This binder is built to cover one face of an AMMECR1 domain-containing protein from Bacteria. That face has a greasy strand patch (Phe45, Cys57 to Tyr60, Val132), a loop running from Ile61 to Lys65, and a second loop from Asp82 to Pro87. Around them sit positive charges: Lys76, Arg84, Lys125, Arg129 and Lys155.

Target: MTLDQKERKRLLTLARASMESSVTQKPLPDFGKLPDKFQEECGAFVSLHKNGELRGCIGYILPVKPLSETILEMAKAAALHDNRFYPVVQNELAQIDIEISVLTPPVEIPSYHEFQVGQHGIFIKLRGRQAVFLPQVAVEQKWDKETTLQHLCAKAGLPENAWQDPNMEFSVFEAIVFGEKE

The binder is a 92-residue minibinder. Its last helix and C-terminal strand lie along the greasy patch, while its earlier helices and loops reach the rim.

Starting design: RVLLTREQLELVIEALFALGFLSPEDDPEDVIEDVIERLGEGKEEFDAEELFEVLQEYMPGNEQFTELFSEMFLGPEATAENAFAFSLMLRI

A model of the two together, with the target as the first chain:
Amino acid sequence: MTLDQKERKRLLTLARASMESSVTQKPLPDFGKLPDKFQEECGAFVSLHKNGELRGCIGYILPVKPLSETILEMAKAAALHDNRFYPVVQNELAQIDIEISVLTPPVEIPSYHEFQVGQHGIFIKLRGRQAVFLPQVAVEQKWDKETTLQHLCAKAGLPENAWQDPNMEFSVFEAIVFGEKE
Amino acid sequence: RVLLTREQLELVIEALFALGFLSPEDDPEDVIEDVIERLGEGKEEFDAEELFEVLQEYMPGNEQFTELFSEMFLGPEATAENAFAFSLMLRI
């Protein structure tokens, strides 16, 4: 899926409206007619930052709902249901910056050798545990492949060397990343 | 009333680990087995309200879990198909 500048701004407007409506317990405004492509099913993440620090980030890894519904739900979830953080409160809203990542469908790869830092987001699953990094994470942290895999395993609650386990499932994807501060 | 299959219940529990609601010190397979035993072995479908009560014992007083689970499985728009969507929720 491709998104032009107008479409990106429209999705950010949906995310902000959802976050603010959820935090203030007010109904969502009427958005009117949305682009038809927002009815296409896409995985997406909504990331919230406050003063440059992560404040919440929740998303769907697979395309199970229309993009517009995914953005509305994940903006609410990132604001209210990220267990790492207390729910966002009204006096924070003006200090929060929203970023959206719209995903290509993840593709299972035979091994970690196919994972390319800088191009791919990566998802792992092993023994009922799972975790994901968006493509920008390893680049921002300046991690090489092995360091990225070690941190991803730890995030999943697995031993840091579990990426060497032959039963680990690996999937890769790409993302269009855009935010209110661009 | 939402009724979950065993597969849907397993997906919900795995998602709760991925979202950080369940302790990484617990084994997902052991938690799933314990939950099913408490709900009734041999059942083909599980009541979401009963599942909620059992899961609260793992997460006592967690308001964020309560709010999220209620919206997905106990509210007026809840459906069993939400288990699949819930299983795909991940945090960064």

All structures and outcomes here are computed, not measured, and real binding may differ. Each variant is compared with the parent, the best design so far.

## Variant 1: alanine 85 to lysine

Better, worse or a tie: how would you tag the alanine 85 to lysine variant? Ala85, on the binder's last helix, rests against the target's Tyr60.

Prediction: Worse. The parent stays. Lys85 still touches Tyr60 and adds Val64 and Lys65, but Lys65 is also positive. Repulsion between the two charges is a likely reason.

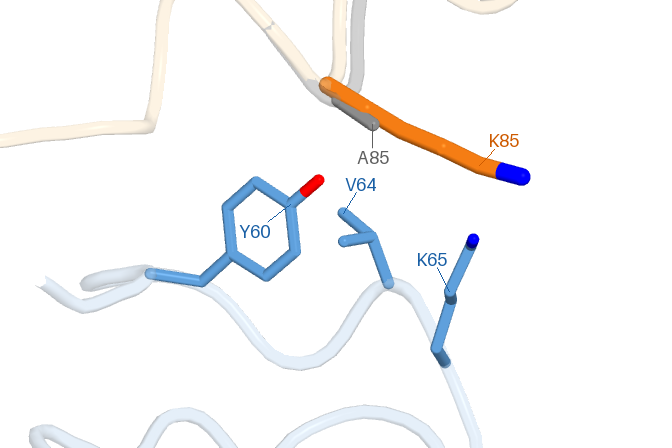
Alanine 85 to lysine, with the target's Tyr60, Val64 and Lys65; the old side chain is gray, the new one orange and the target blue. Dashes in these pictures mark polar contacts in a single prediction; the text goes by what most predictions agree on, which may be fewer bonds.

## Variant 2: phenylalanine 21 to leucine, serine 87 to threonine

What do these two changes together do to the binder's affinity for the target? Phe21, in a loop, lies against the target's Asn83. Ser87, on the last helix, only grazes Gln130.

Prediction: They lower the predicted affinity, and the parent is kept. The model doesn't settle on a placement for this variant, so its contacts can't explain the result or divide the blame.

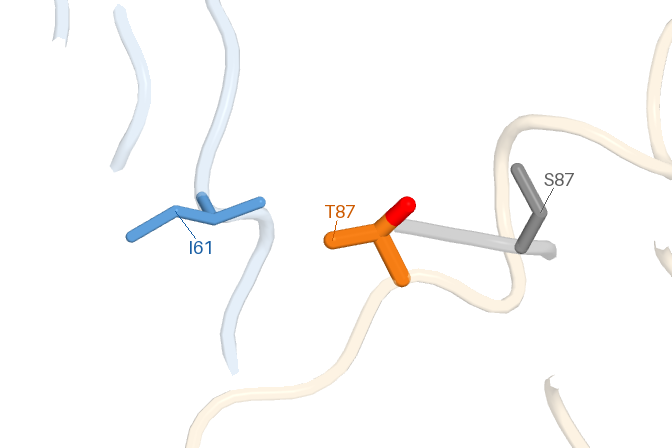
Serine 87 to threonine, laid onto the earlier design's pose, near the target's Ile61.

## Variant 3: aspartate 26 to arginine, glutamate 63 to arginine

How does predicted affinity change when both acids become arginine? Asp26, in a loop, hydrogen-bonds to the target's Arg129 through its backbone. Glu63, on the fourth helix, has no lasting contact with the target.

Prediction: Affinity holds steady, so the parent stays. Arg26 keeps the backbone bond, which doesn't depend on the side chain, and Arg63 also stays clear of the target. Elsewhere, the binder's Glu67 loses its contact with His81.

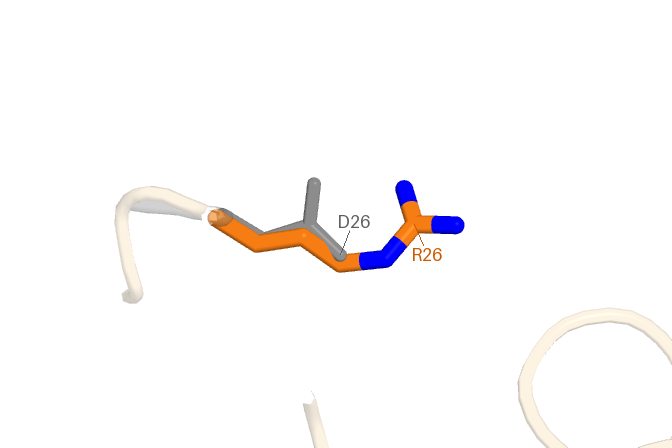
Aspartate 26 to arginine, with no target residue close enough to be drawn.

## Variant 4: alanine 18 to phenylalanine, arginine 91 to asparagine

Should this pair be considered a gain-of-binding variant? Ala18, on the first helix, sits against the target's Gln130. Arg91, on the C-terminal strand, lies against Arg84 despite their matching charges, and its backbone hydrogen-bonds to Lys155.

Prediction: No, it loses binding, and the parent stays. The model again gives no trustworthy placement, so the cause is open and neither change can be singled out.

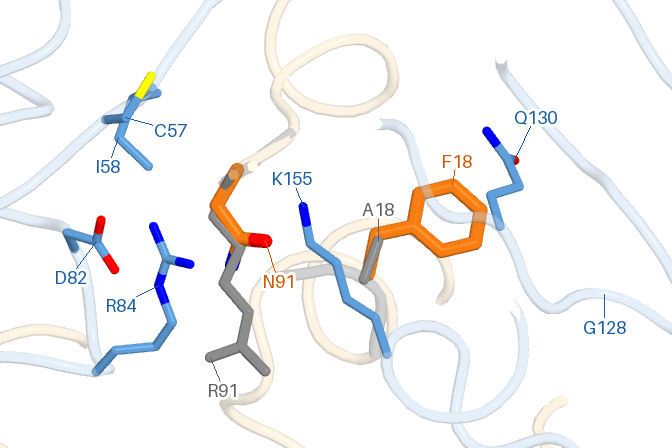
Arginine 91 to asparagine and alanine 18 to phenylalanine, with the target's Cys57, Ile58, Asp82, Arg84, Gly128, Gln130 and Lys155.

## Variant 5: phenylalanine 84 to methionine, leucine 88 to glutamate

Better, worse or a tie for this double change on the last helix? Phe84 touches the target's Val64. Leu88 covers Ile61, Leu62 and Val64, and its backbone pairs with that of Ile61.

Prediction: Tie. The parent stays. Met84 makes only a faint contact with Val64, and Glu88 keeps Leu62 and the backbone pairing. Greasy contact shrinks without a predicted cost, which the contacts alone don't explain.

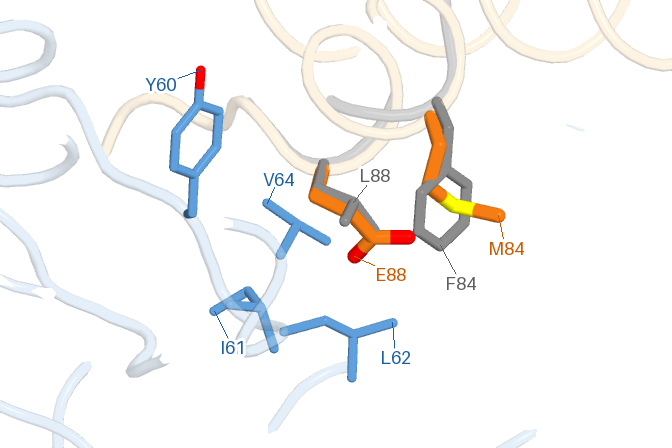
Leucine 88 to glutamate and phenylalanine 84 to methionine, with the target's Tyr60, Ile61, Leu62 and Val64.

## Variant 6: methionine 72 to glutamate, asparagine 82 to leucine

What do these changes do to affinity? Met72, on the fourth helix, and Asn82, on the last, both lack steady contact with the target.

Prediction: Together they lower it, and the parent is kept. Glu72 now brushes Tyr60, and Leu82 brushes Tyr60, Val64 and Lys65. Meanwhile the binder's Gln64 loses Pro87, Leu88 loses its backbone bond to Ile61, and Ile92 loses Phe45. The faint new touches probably don't repay those losses.

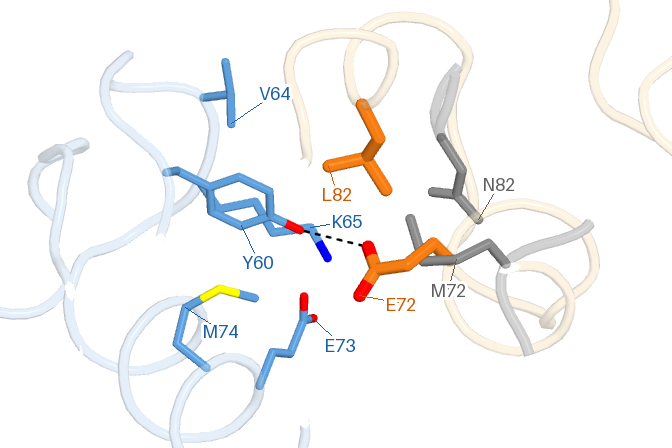
Asparagine 82 to leucine and methionine 72 to glutamate, with the target's Tyr60, Val64, Lys65, Glu73 and Met74.

## Variant 7: leucine 88 to threonine

How does predicted affinity change with leucine 88 to threonine alone? In the parent, Leu88 covers the target's Ile61, Leu62 and Val64 and pairs backbone to backbone with Ile61.

Prediction: Affinity rises by a large margin, and this variant becomes the parent. Thr88 keeps the backbone pairing and Leu62, while neighboring Ala85 picks up Val64. Contact doesn't grow overall, so the inference is modest: a smaller, more polar side chain seems to suit this spot better than leucine.

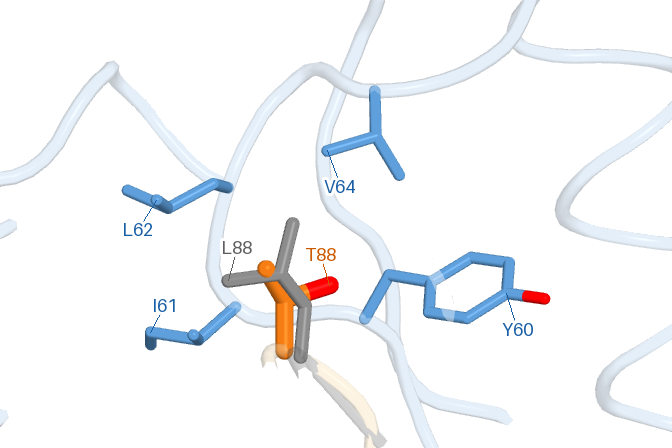
Leucine 88 to threonine, with the target's Tyr60, Ile61, Leu62 and Val64.

## Variant 8: asparagine 62 to glycine, arginine 91 to tyrosine

Should this pair be considered a gain-of-binding variant? Asn62, in a loop, hydrogen-bonds to the target's Asn83. Arg91 lies against Arg84 and holds Lys155 through its backbone.

Prediction: No, it loses binding, and the threonine 88 parent stays. Tyr91 keeps Arg84 and the backbone bond and also leans on Lys155. Gly62 has no side chain to replace asparagine's, and the bond to Asn83 disappears. That loss is a plausible cause, though the changes weren't separated.

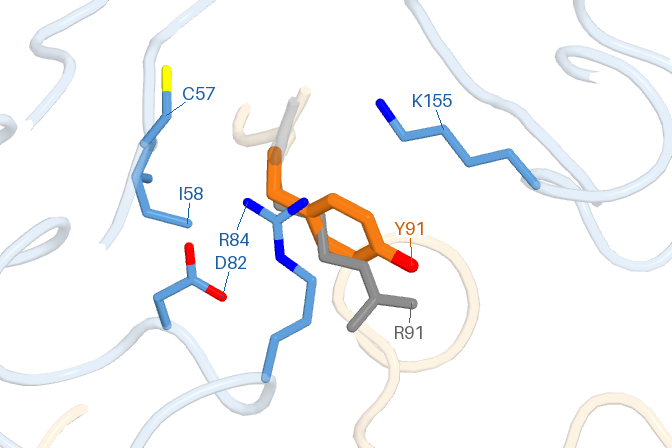
Arginine 91 to tyrosine, with the target's Cys57, Ile58, Asp82, Arg84 and Lys155.

## Variant 9: glutamate 29 to aspartate, isoleucine 92 to serine

How would you tag this variant: better, worse or a tie? Glu29, on the second helix, has no steady target contact. Ile92, the chain's last residue, sits among Phe45, Cys57 and Leu134, with backbone hydrogen bonds to Cys57, Arg84 and Lys155.

Prediction: Better, and it becomes the parent. Ser92 keeps the three side-chain neighbors and the bonds to Cys57 and Arg84, but loses the one to Lys155. Ser87 also loses a backbone bond to Gln130. The contacts don't explain the gain, and the pair shares the credit.

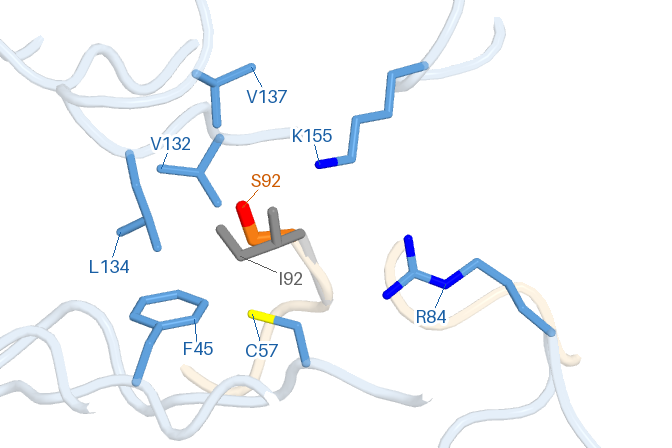
Isoleucine 92 to serine, with the target's Phe45, Cys57, Arg84, Val132, Leu134, Val137 and Lys155.

## Variant 10: glycine 75 to alanine, serine 87 to glycine

What do these two small changes do to the binder's affinity? Gly75, in a loop, is away from the target. Ser87 lightly touches Gln130.

Prediction: They raise it, and this variant becomes the parent. Yet Ala75 still makes no steady contact and Gly87 touches Gln130 just as lightly. The interface offers no explanation, nor a way to choose between the changes.

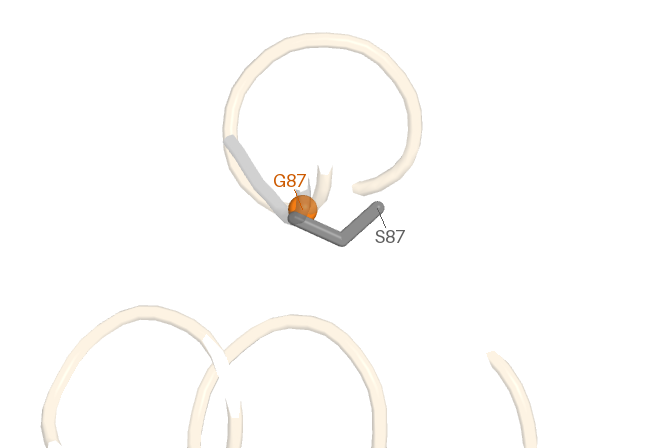
Serine 87 to glycine, with no target residue close enough to be drawn.

## Variant 11: leucine 68 to phenylalanine

How does predicted affinity change when leucine 68 becomes phenylalanine? Leu68, on the fourth helix, rests against the target's His81.

Prediction: Affinity falls, and the parent stays. Phe68 still meets His81, but the bond between the binder's Asn62 and the target's Asn83 is lost. The bulkier ring may disturb the fit nearby.

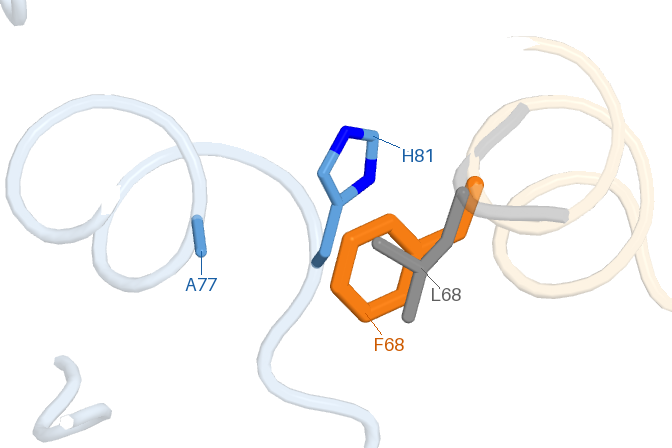
Leucine 68 to phenylalanine, with the target's Ala77 and His81.

## Variant 12: aspartate 27 to threonine

Should aspartate 27 to threonine be considered a gain-of-binding variant? Asp27, in a loop, makes only light contact with the target's Arg129.

Prediction: No, binding is neutral, and the parent stays. Thr27 touches Arg129 just as lightly. The acid's charge apparently contributes little here.

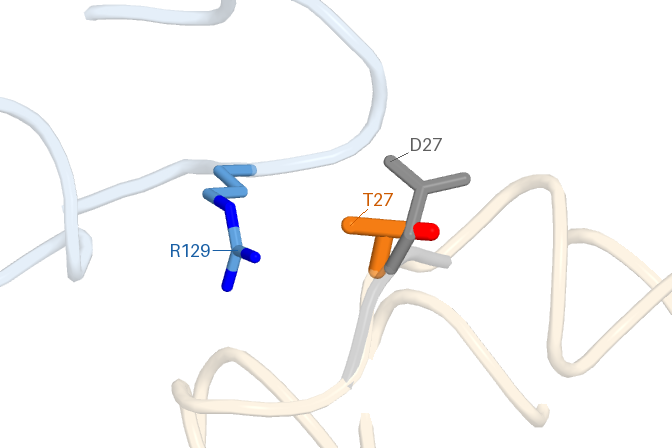
Aspartate 27 to threonine, with the target's Arg129.

## Variant 13: proline 28 to alanine, serine 92 to tyrosine

Better, worse or a tie for this pair? Pro28, on the second helix, covers the target's Gly128 and Arg129. Ser92 nestles by Phe45, Cys57 and Leu134, with backbone bonds to Cys57 and Arg84.

Prediction: Far worse, so the parent stays. Ala28 loses Arg129, though the binder's Phe17 picks it up. Tyr92 keeps both backbone bonds but trades Phe45 for Val137. Tyrosine's bulk may fit poorly, but the changes came together.

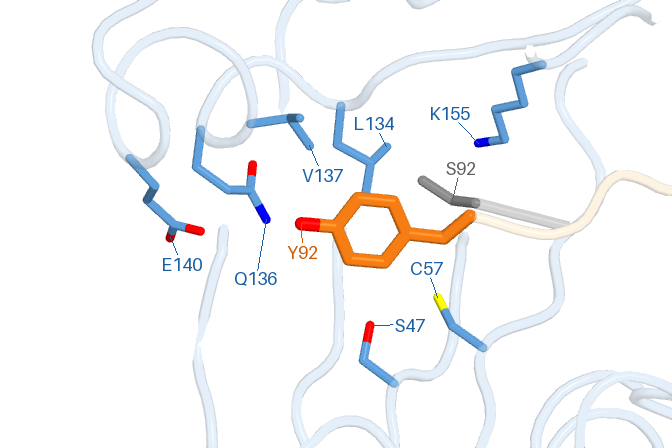
Serine 92 to tyrosine, with the target's Ser47, Cys57, Leu134, Gln136, Val137, Glu140 and Lys155.

## Variant 14: glutamate 14 to aspartate, phenylalanine 21 to leucine

What does this pair do to affinity? Glu14, on the first helix, forms a salt bridge with the target's Lys125 and lies over Gly128. Phe21 rests on Asn83.

Prediction: It lowers affinity, and the parent stays. Leu21 keeps Asn83, but Asp14 loses the salt bridge and only skims Gly128 and Gln130. Asn62's bond to Asn83 goes too. Aspartate's shorter side chain probably can't make the same bridge.

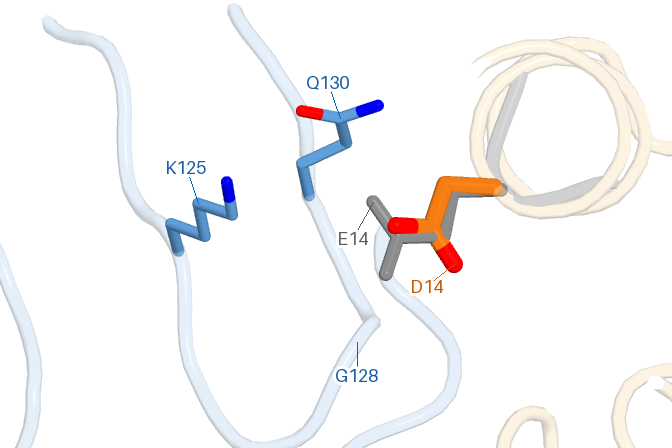
Glutamate 14 to aspartate, with the target's Lys125, Gly128 and Gln130.

## Variant 15: leucine 90 to valine, serine 92 to isoleucine

How does predicted affinity change with this pair? Leu90, on the C-terminal strand, fills a greasy site formed by Phe45, Ile61, Phe123, Gln130 and Val132, and pairs with Gly59 through the backbone. Ser92 has the contacts described above.

Prediction: Affinity falls sharply, and the parent stays. Ile92 keeps all of serine's contacts, while the smaller Val90 loses Phe123 and Gln130. Underfilling at 90 is a likely contributor, but isn't isolated.

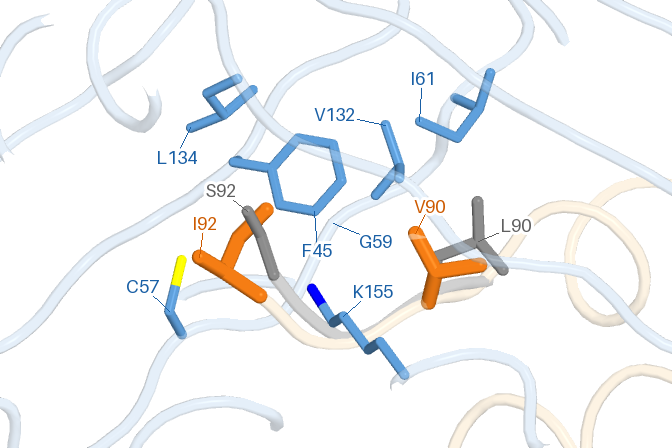
Serine 92 to isoleucine and leucine 90 to valine, with the target's Phe45, Cys57, Gly59, Ile61, Val132, Leu134 and Lys155.

## Variant 16: threonine 88 to leucine

Should threonine 88 to leucine be considered a gain-of-binding variant? Thr88 touches the target's Leu62 and pairs with Ile61's backbone.

Prediction: No, it loses binding by a wide margin, and the parent stays. Leu88 touches Leu62 and Val64, but the backbone pairing vanishes and Ala85 loses Val64. Added grease seems not to make up for that.

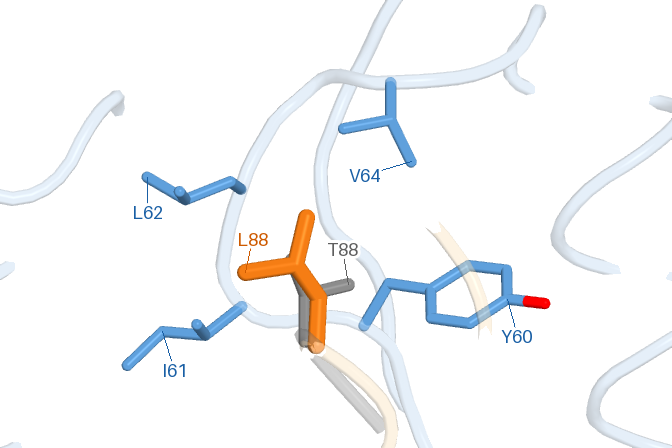
Threonine 88 to leucine, with the target's Tyr60, Ile61, Leu62 and Val64.

## Variant 17: alanine 85 to isoleucine, threonine 88 to phenylalanine

What tag suits this pair: better, worse or a tie? Ala85 touches Tyr60 and Val64; Thr88 makes the contacts just described.

Prediction: Far worse, and the parent stays. Ile85 adds Lys65, and Phe88 reaches Ile61, Leu62 and Phe123, but 88's backbone pairing is lost and Met89 loses Ile58. Two larger side chains probably crowd the helix against the target.

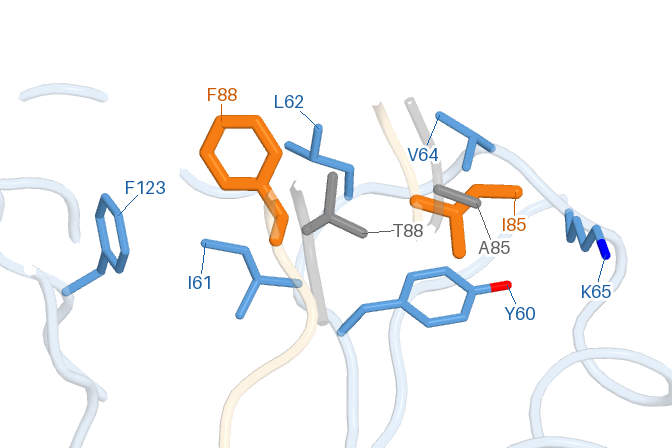
Threonine 88 to phenylalanine and alanine 85 to isoleucine, with the target's Tyr60, Ile61, Leu62, Val64, Lys65 and Phe123.

## Variant 18: alanine 18 to arginine, leucine 90 to phenylalanine

What does this pair do to affinity? Ala18 sits against Gln130, and Leu90 fills the greasy site on the strands.

Prediction: It lowers affinity by a large margin, and the parent stays. Arg18 keeps Gln130, and Phe90 keeps all of leucine's contacts and adds Ala131. But Glu14 loses Lys125 and Gly128, and Asn62 loses Asn83. The extra bulk may upset the surrounding fit.

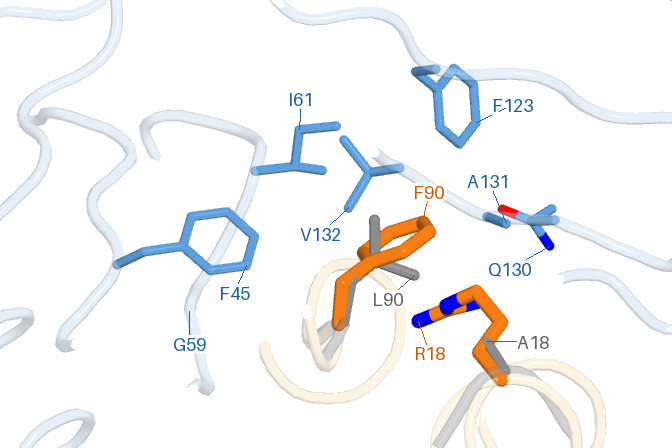
Leucine 90 to phenylalanine and alanine 18 to arginine, with the target's Phe45, Gly59, Ile61, Phe123, Gln130, Ala131 and Val132.

## The best design

The best design is variant 10, predicted to bind far better than the start. It carries threonine 88, aspartate 29, serine 92, alanine 75 and glycine 87.

Final design: RVLLTREQLELVIEALFALGFLSPEDDPDDVIEDVIERLGEGKEEFDAEELFEVLQEYMPGNEQFTELFSEMFLAPEATAENAFAFGTMLRS

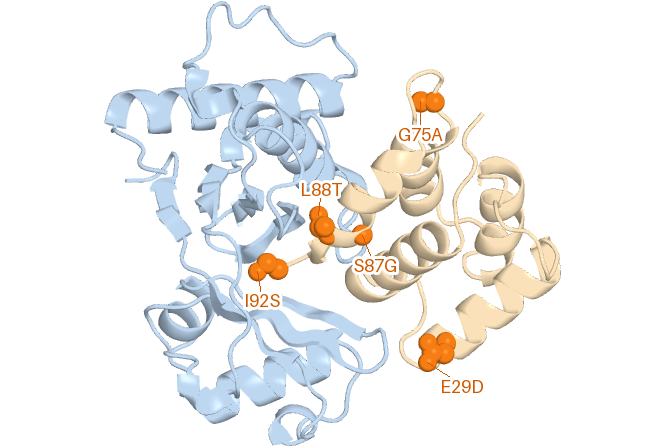
The whole final complex, with the target pale blue, the binder pale orange and the side chains that differ from the start as orange spheres.

## What this target wants from a binder

The predictions favor a close-fitting C-terminal segment. Position 88 gives the clearest lesson: threonine beats leucine in both directions, and the backbone pairing with Ile61 is worth protecting. Position 85 favors small alanine; lysine fails alone beside Lys65, and isoleucine fails alongside phenylalanine 88. Leucine looks right at 90, where valine and phenylalanine both sit in losing pairs. Serine looks best at 92, though every test there was paired.

Around the rim, Glu14 suits Lys125, and Asn62 suits Asn83, though both were tested only in pairs. Leu68 is preferred to phenylalanine against His81. Glu71 and Gln64, never varied, hold Lys76 and the 82 to 87 loop. Positions 26 and 27 tolerate changes, perhaps because their side chains do little.

What to avoid is extra positive charge near Lys65, and bulk added merely to gain contact: several variants touch more of the target and are still predicted to bind worse.